Designing a minibinder against a Bacteroidota methyltransferase

The target is the constitutive methylated-DNA--protein-cysteine methyltransferase from Bacteroidota.

Target sequence: MSNDLSSLYLKVWELTAQVPYGRVTTYGAIANAIGSKSSARFVGIALAHCYLAPFYVPAHRVVNRNGLLTGRHHFPGNQMQELLENEGIIVTDNQVKKFKELFWQDWNERQCK

Starting binder: LSPLALFLAAFSAEELREVIKEAIRNFARHYGSRKNLPFFERAYEEVKRALAEDPDSGERIRALEEAYREEMEEALREE

Every structure and every effect on binding described here comes from computation, with nothing measured in an experiment.

1. Phe7Met/Tyr31Val/Phe39Asn is predicted to bind far worse than the starting design, which remains the running best. Originally, Phe7 nestles among target Ser6, Tyr9, Trp13 and Leu52, Tyr31 meets target Leu83, and Phe39 lies against target Tyr51 and Pro76. The mutant cannot be placed reliably, perhaps because losing three aromatic rings removes too much packing surface.

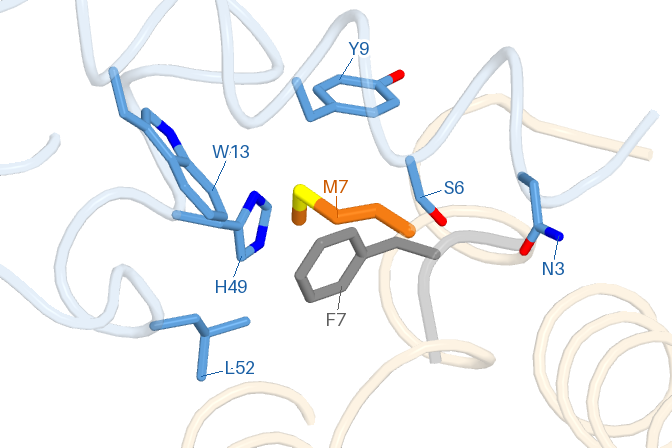
Phe7Met beside target Ser6, Tyr9, Trp13 and Leu52, with the old side chain gray, the new one orange and target residues blue. The close-ups each come from a single predicted structure, whose polar contacts are dashed; a bond that most other predictions lack is treated as absent in the text.

2. With Tyr31His/Glu46Gln, computed binding goes down sharply. The smaller His31 only grazes target Leu83. In binder helix 3, Glu46 hydrogen-bonds to target His49 and Tyr51, whereas neutral Gln46 keeps only the Tyr51 bond. Binder Asn36 also loses its bond to target Gln79, so the cost may be spread across the interface.

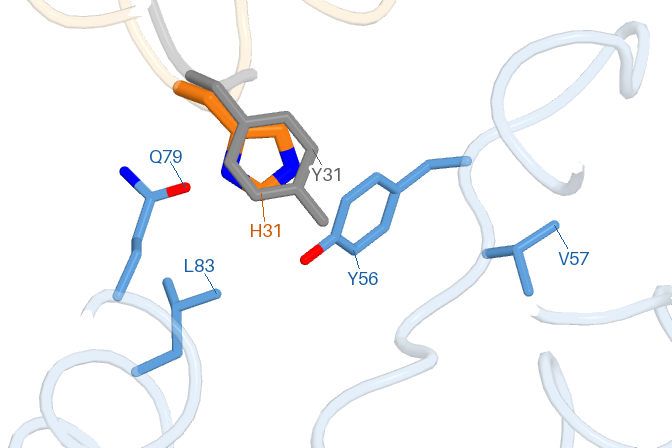
Tyr31His with target Tyr56, Gln79 and Leu83.

3. Asn26Val/Ala43Glu/Glu46Leu is a much poorer predicted binder, with no dependable model of its complex. Valine and leucine side chains cannot supply the hydrogen bonds that Asn26 makes to the target backbone at Ala53 and Phe55, or those of Glu46. Glu43 also puts a charge where alanine rests against target Tyr51.

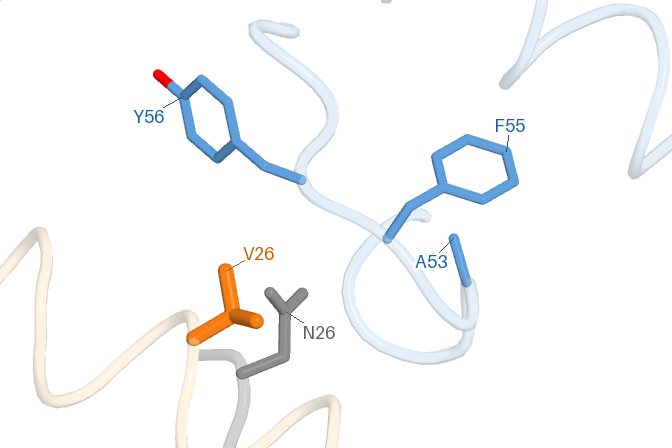
Asn26Val beside target Ala53, Phe55 and Tyr56.

4. Ser33Val/Lys35Arg is predicted to bind better and becomes the running best. Both replacements lie in the loop between binder helices 2 and 3. Position 33 has no lasting target contact before or after, and arginine, like lysine, only brushes target Gln79. The contacts do not explain the gain.

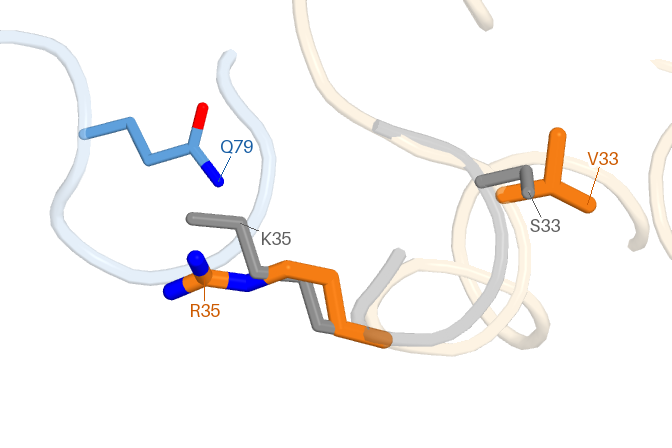
Lys35Arg and Ser33Val with target Gln79.

5. Ala10Met/Glu22Gln/Phe39Asn greatly reduces predicted binding. Met10 gains packing against target Ser6, and Gln22 bonds to the backbone of target Pro54. However, small, polar Asn39 gives up the ring's packing against target Tyr51 and Pro76, and binder Phe27, Asn36 and Val47 lose contacts too. These losses probably outweigh the additions.

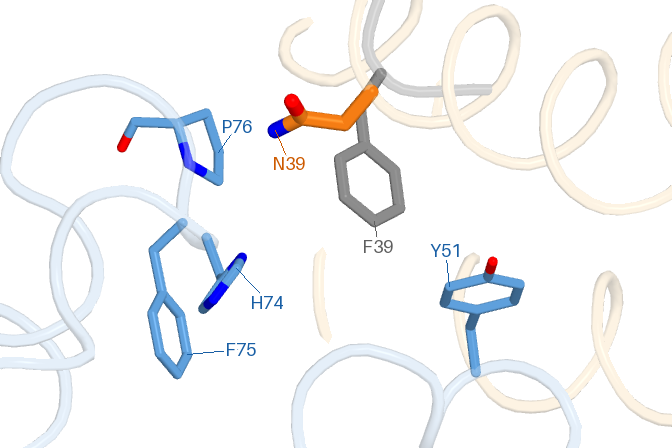
Phe39Asn with target Tyr51, His74, Phe75 and Pro76.

6. His30Gln/Ala43Val is predicted to destabilize the complex. Gln30, in helix 2, only skims target Tyr56, where the histidine ring sits snugly. Val43 still meets target Tyr51, but binder Phe39 loses that contact while Phe27 gains it, suggesting that the branched valine may rearrange the packing around this tyrosine.

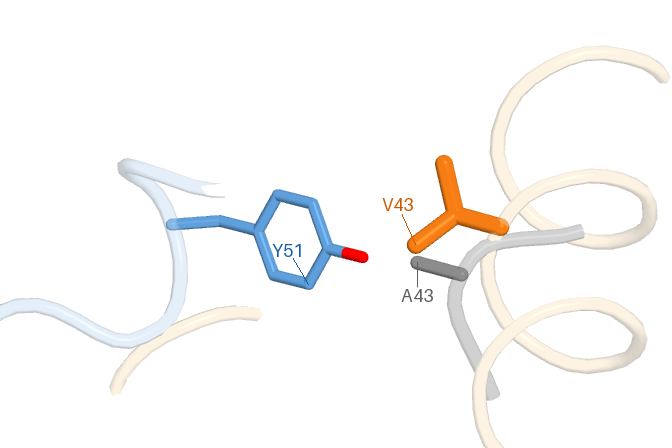
Ala43Val beside target Tyr51.

7. For Glu22Pro/Phe39Val/Glu46Ser, computed binding goes down steeply, and no trustworthy bound arrangement emerges. Glu22 hardly reaches target Pro54, but a proline there could distort helix 2. The other replacements shorten two side chains that engage target Tyr51, so any of the three could contribute.

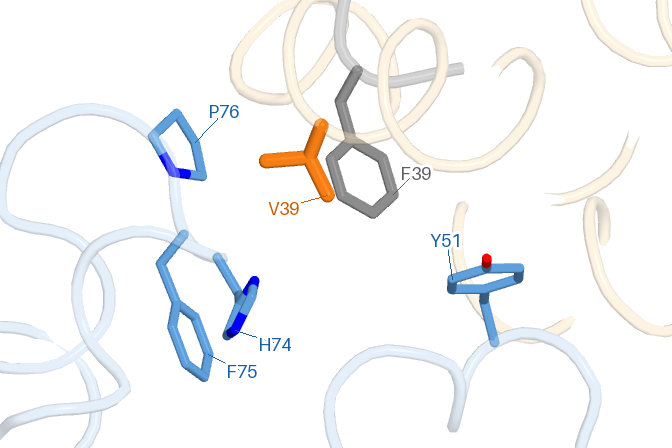
Phe39Val with target Tyr51, His74, Phe75 and Pro76.

8. Leu4Phe/Ala10Glu is a poorer predicted binder. Both helix 1 replacements add contacts: Phe4 keeps target Tyr9 and His49 and reaches Leu52, while Glu10 lies against target Asn3 and hydrogen-bonds to Ser6. Binder Phe7, however, loses target Leu52, so the new ring may be competing with the existing one.

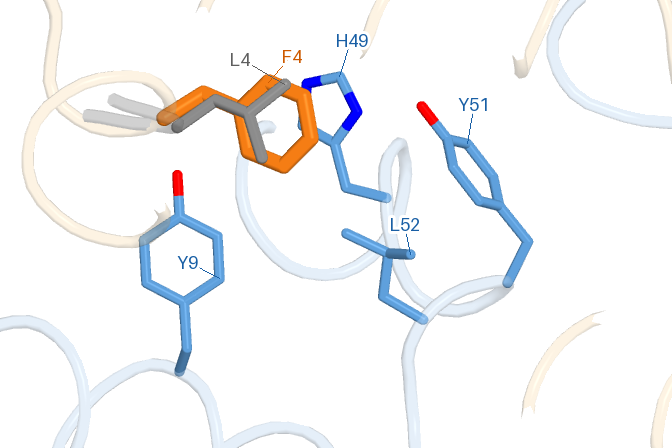
Leu4Phe among target Tyr9, His49, Tyr51 and Leu52.

9. Ala10Met/Val19Phe/Phe27Trp is predicted to bind much worse. Met10 and Phe19 settle against target Ser6 and Leu52, respectively, and Trp27 trades target Pro76 for Cys50 and Tyr51. Meanwhile, hydrogen bonds vanish between the binder's Leu4 backbone and target Tyr9, and between binder Glu46 and target His49. The extra bulk may shift how the helices sit.

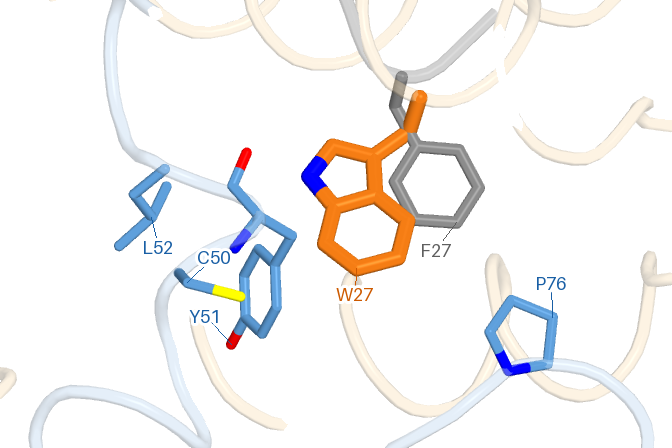
Phe27Trp with target Cys50, Tyr51, Leu52 and Pro76.

10. With Lys21Arg/His30Arg, predicted binding is reduced. Position 21 makes no persistent target contact in either form, and Arg30 leans on target Tyr56 as histidine does. A compact ring may suit that tyrosine better than a flexible, charged chain, but the contacts leave the decline unexplained.

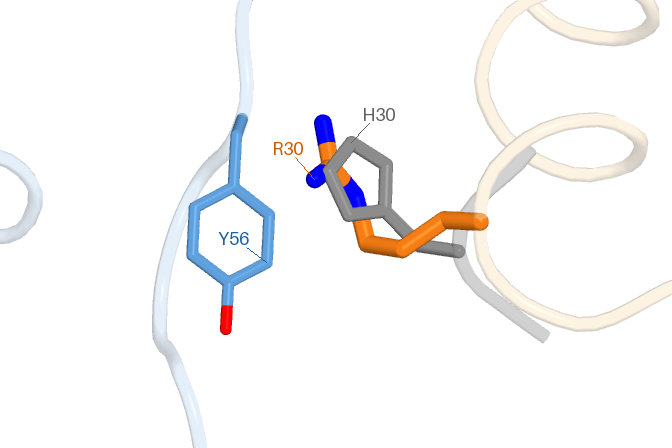
His30Arg beside target Tyr56.

11. Ala10Ser/His30Gly/Arg35Lys is predicted to destabilize the complex severely. Ser10 adds a hydrogen bond to target Ser6, and position 35 still just brushes target Gln79. Glycine, lacking a side chain, abandons target Tyr56 and may loosen helix 2. Binder Phe39 and Val47 also lose their packing against target Tyr51.

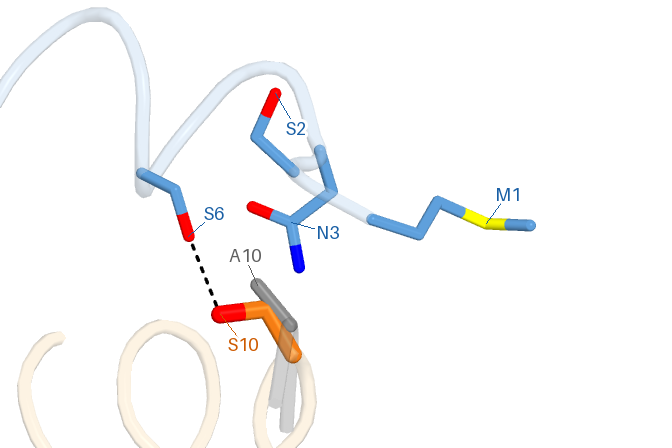
Ala10Ser with target Ser2, Asn3 and Ser6.

12. Leu6Trp/Asn26Leu/Phe39Tyr is a far poorer predicted binder, and its position on the target is uncertain. Tryptophan adds bulk where binder Leu6 meets target Leu5, Leu26 lacks the amide that bonds to the target backbone, and Tyr39 brings a hydroxyl to the ring facing target Tyr51 and Pro76. Their effects cannot be separated.

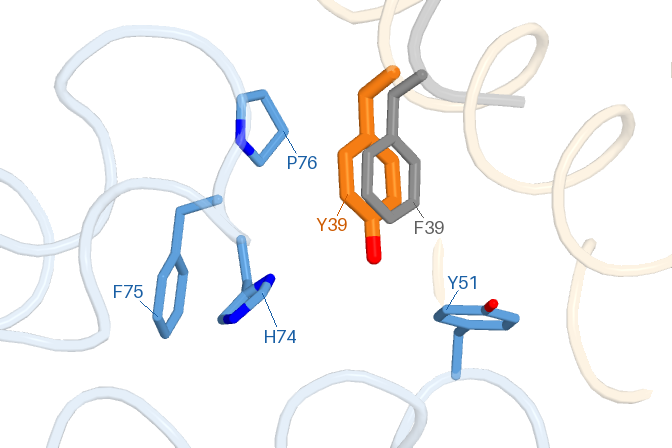
Phe39Tyr with target Tyr51, His74, Phe75 and Pro76.

13. His30Phe/Asn36Phe/Val47Tyr sends computed binding far down, leaving no reliable complex to inspect. All three side chains grow. Phe36 cannot reproduce asparagine's hydrogen bond to target Gln79, and Tyr47 may be too large for the spot that valine fills against target Tyr51 and Leu52.

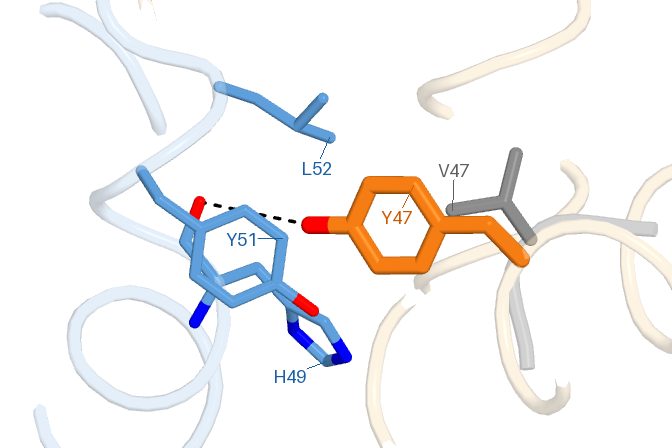
Val47Tyr beside target His49, Tyr51 and Leu52.

14. Ala10Ser/Asn36Tyr is predicted to bind far worse. Ser10 gains a hydrogen bond to target Ser6, and Tyr36 preserves both the packing against target Pro76 and the bond to Gln79. The contacts do not account for the drop, although a large ring might strain the binder's loop.

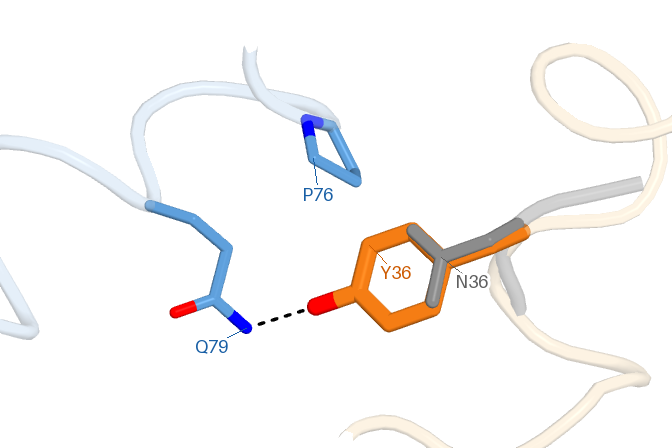
Asn36Tyr with target Pro76 and Gln79.

15. In Leu4Gly/Phe7Ile/His30Phe, predicted binding is greatly reduced, and the mutant finds no convincing placement. Gly4 removes the side chain that meets target His49, while branched Ile7 probably cannot match a flat ring beside target Tyr9 and Trp13. Phe30 keeps a ring for target Tyr56 but loses histidine's polarity.

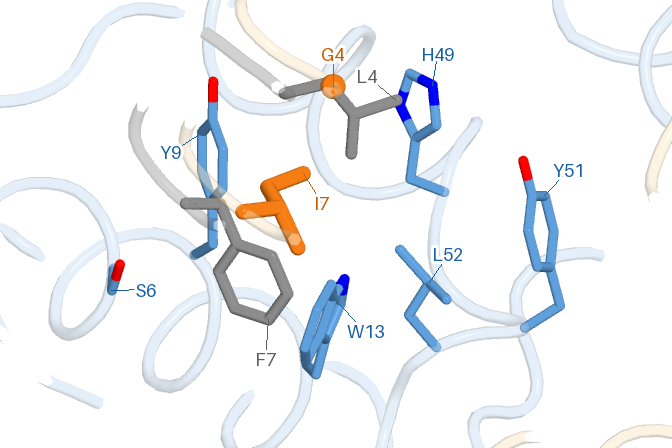
Phe7Ile and Leu4Gly with target Tyr9, Trp13, His49 and Leu52.

16. Leu6Met/Ile20Val/Ala23Pro is a much poorer predicted binder whose docking remains unresolved. The first two replacements are conservative, at positions that meet target Leu5 and graze target Leu52. Proline is the likeliest culprit on chemical grounds, since it could kink helix 2 just where Ala23 fits against target Leu52.

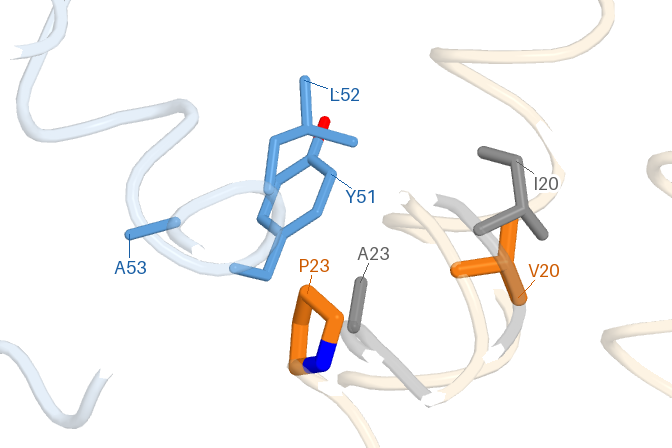
Ala23Pro and Ile20Val beside target Tyr51, Leu52 and Ala53.

17. With His30Gln/Asn36Asp/Ala43Val, computed binding goes down. Gln30 loses target Tyr56, and Asp36 stays against target Pro76 without bonding to Gln79. Val43 retains target Tyr51 while binder Phe39 loses it. Mutant 6 shows similar changes without Asp36, including the lost bond, so the new charge need not be responsible.

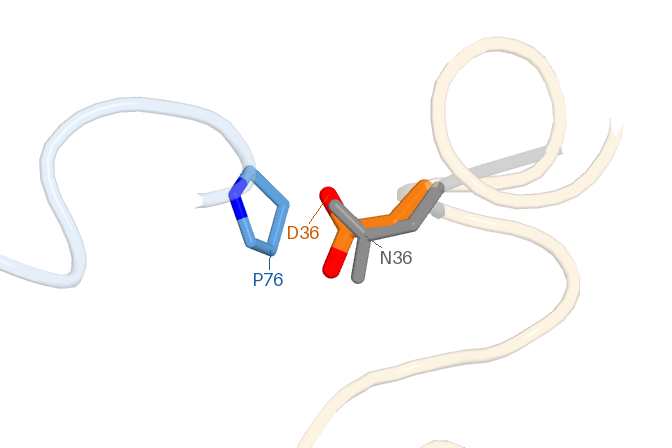
Asn36Asp beside target Pro76, with the old binder laid onto the new pose.

18. Ala10Ser/Arg35Lys/Phe40Met improves predicted binding and is carried forward as the running best. Ser10 only grazes target Asn3 and Ser6, and neither Lys35 nor Met40 holds a target contact. Elsewhere, binder Asn26 gains packing against target Pro54, and binder Tyr31 loses target Leu83. The first two replacements also occur in mutant 11, which points to Gly30 as the problem there. Met40 might adjust packing between the binder's helices, but its contribution is not isolated.

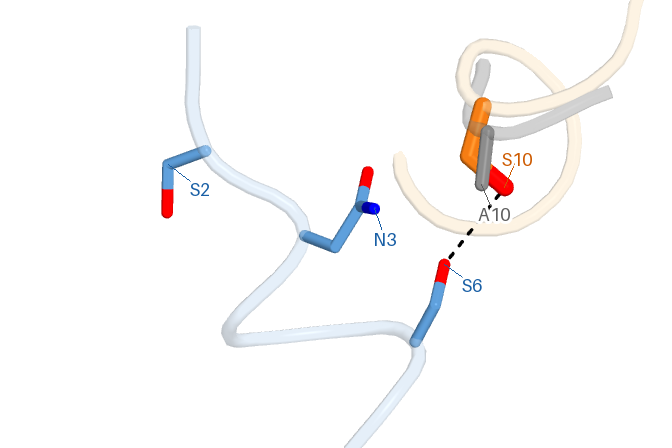
Ala10Ser beside target Ser2, Asn3 and Ser6.

19. Leu4Phe/Asn36His is predicted to bind much worse. As in mutant 8, Phe4 reaches target Leu52 while binder Phe7 loses it. His36 gives up the hydrogen bond to target Gln79, and binder Glu46 no longer bonds to target His49, suggesting a disturbance at both ends of the interface.

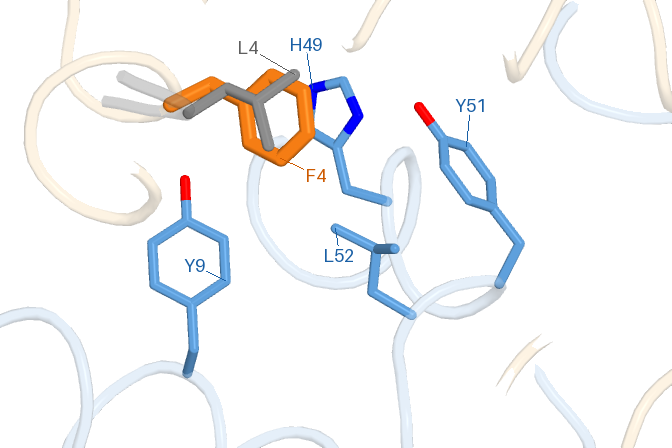
Leu4Phe with target Tyr9, His49, Tyr51 and Leu52.

The best design overall is mutant 18, which is predicted to bind far better than the start and has a confidently modelled interface. It carries Ala10Ser/Ser33Val/Phe40Met, with position 35 back to lysine.

Final binder: LSPLALFLASFSAEELREVIKEAIRNFARHYGVRKNLPFMERAYEEVKRALAEDPDSGERIRALEEAYREEMEEALREE

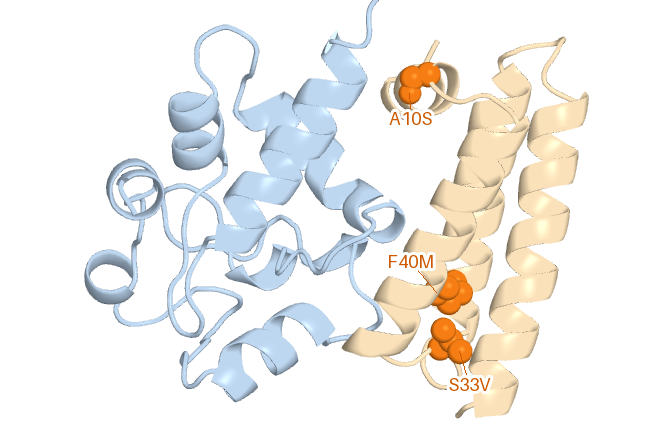
The final complex, with the target pale blue, the binder pale orange and side chains that differ from the start as orange spheres.

Because every mutant combines replacements, the preferences of single positions are inferences. The predictions favor a binder that surrounds target Tyr51 and Leu52 with closely fitted nonpolar side chains: phenylalanine at 7, which also meets target Tyr9 and Trp13, phenylalanine at 39, which reaches target Pro76, and small Ala23, Ala43 and Val47. Binder Pro3, Leu4 and Leu6 extend the packing to target Ile45, His49 and Leu5, respectively.

Around that core, they favor specific polar residues on the binder: Asn26 for the backbone of the target's Ala53 to Tyr56 loop, His30 against target Tyr56, Asn36 for target Gln79, and Glu46 for target His49 and Tyr51. They disfavor removing the rings at 7 and 39, placing proline or glycine in helix 2, and enlarging interface residues, even when that adds contacts. Both predicted gains come from keeping the interface side chains and changing residues that have little or no contact with the target.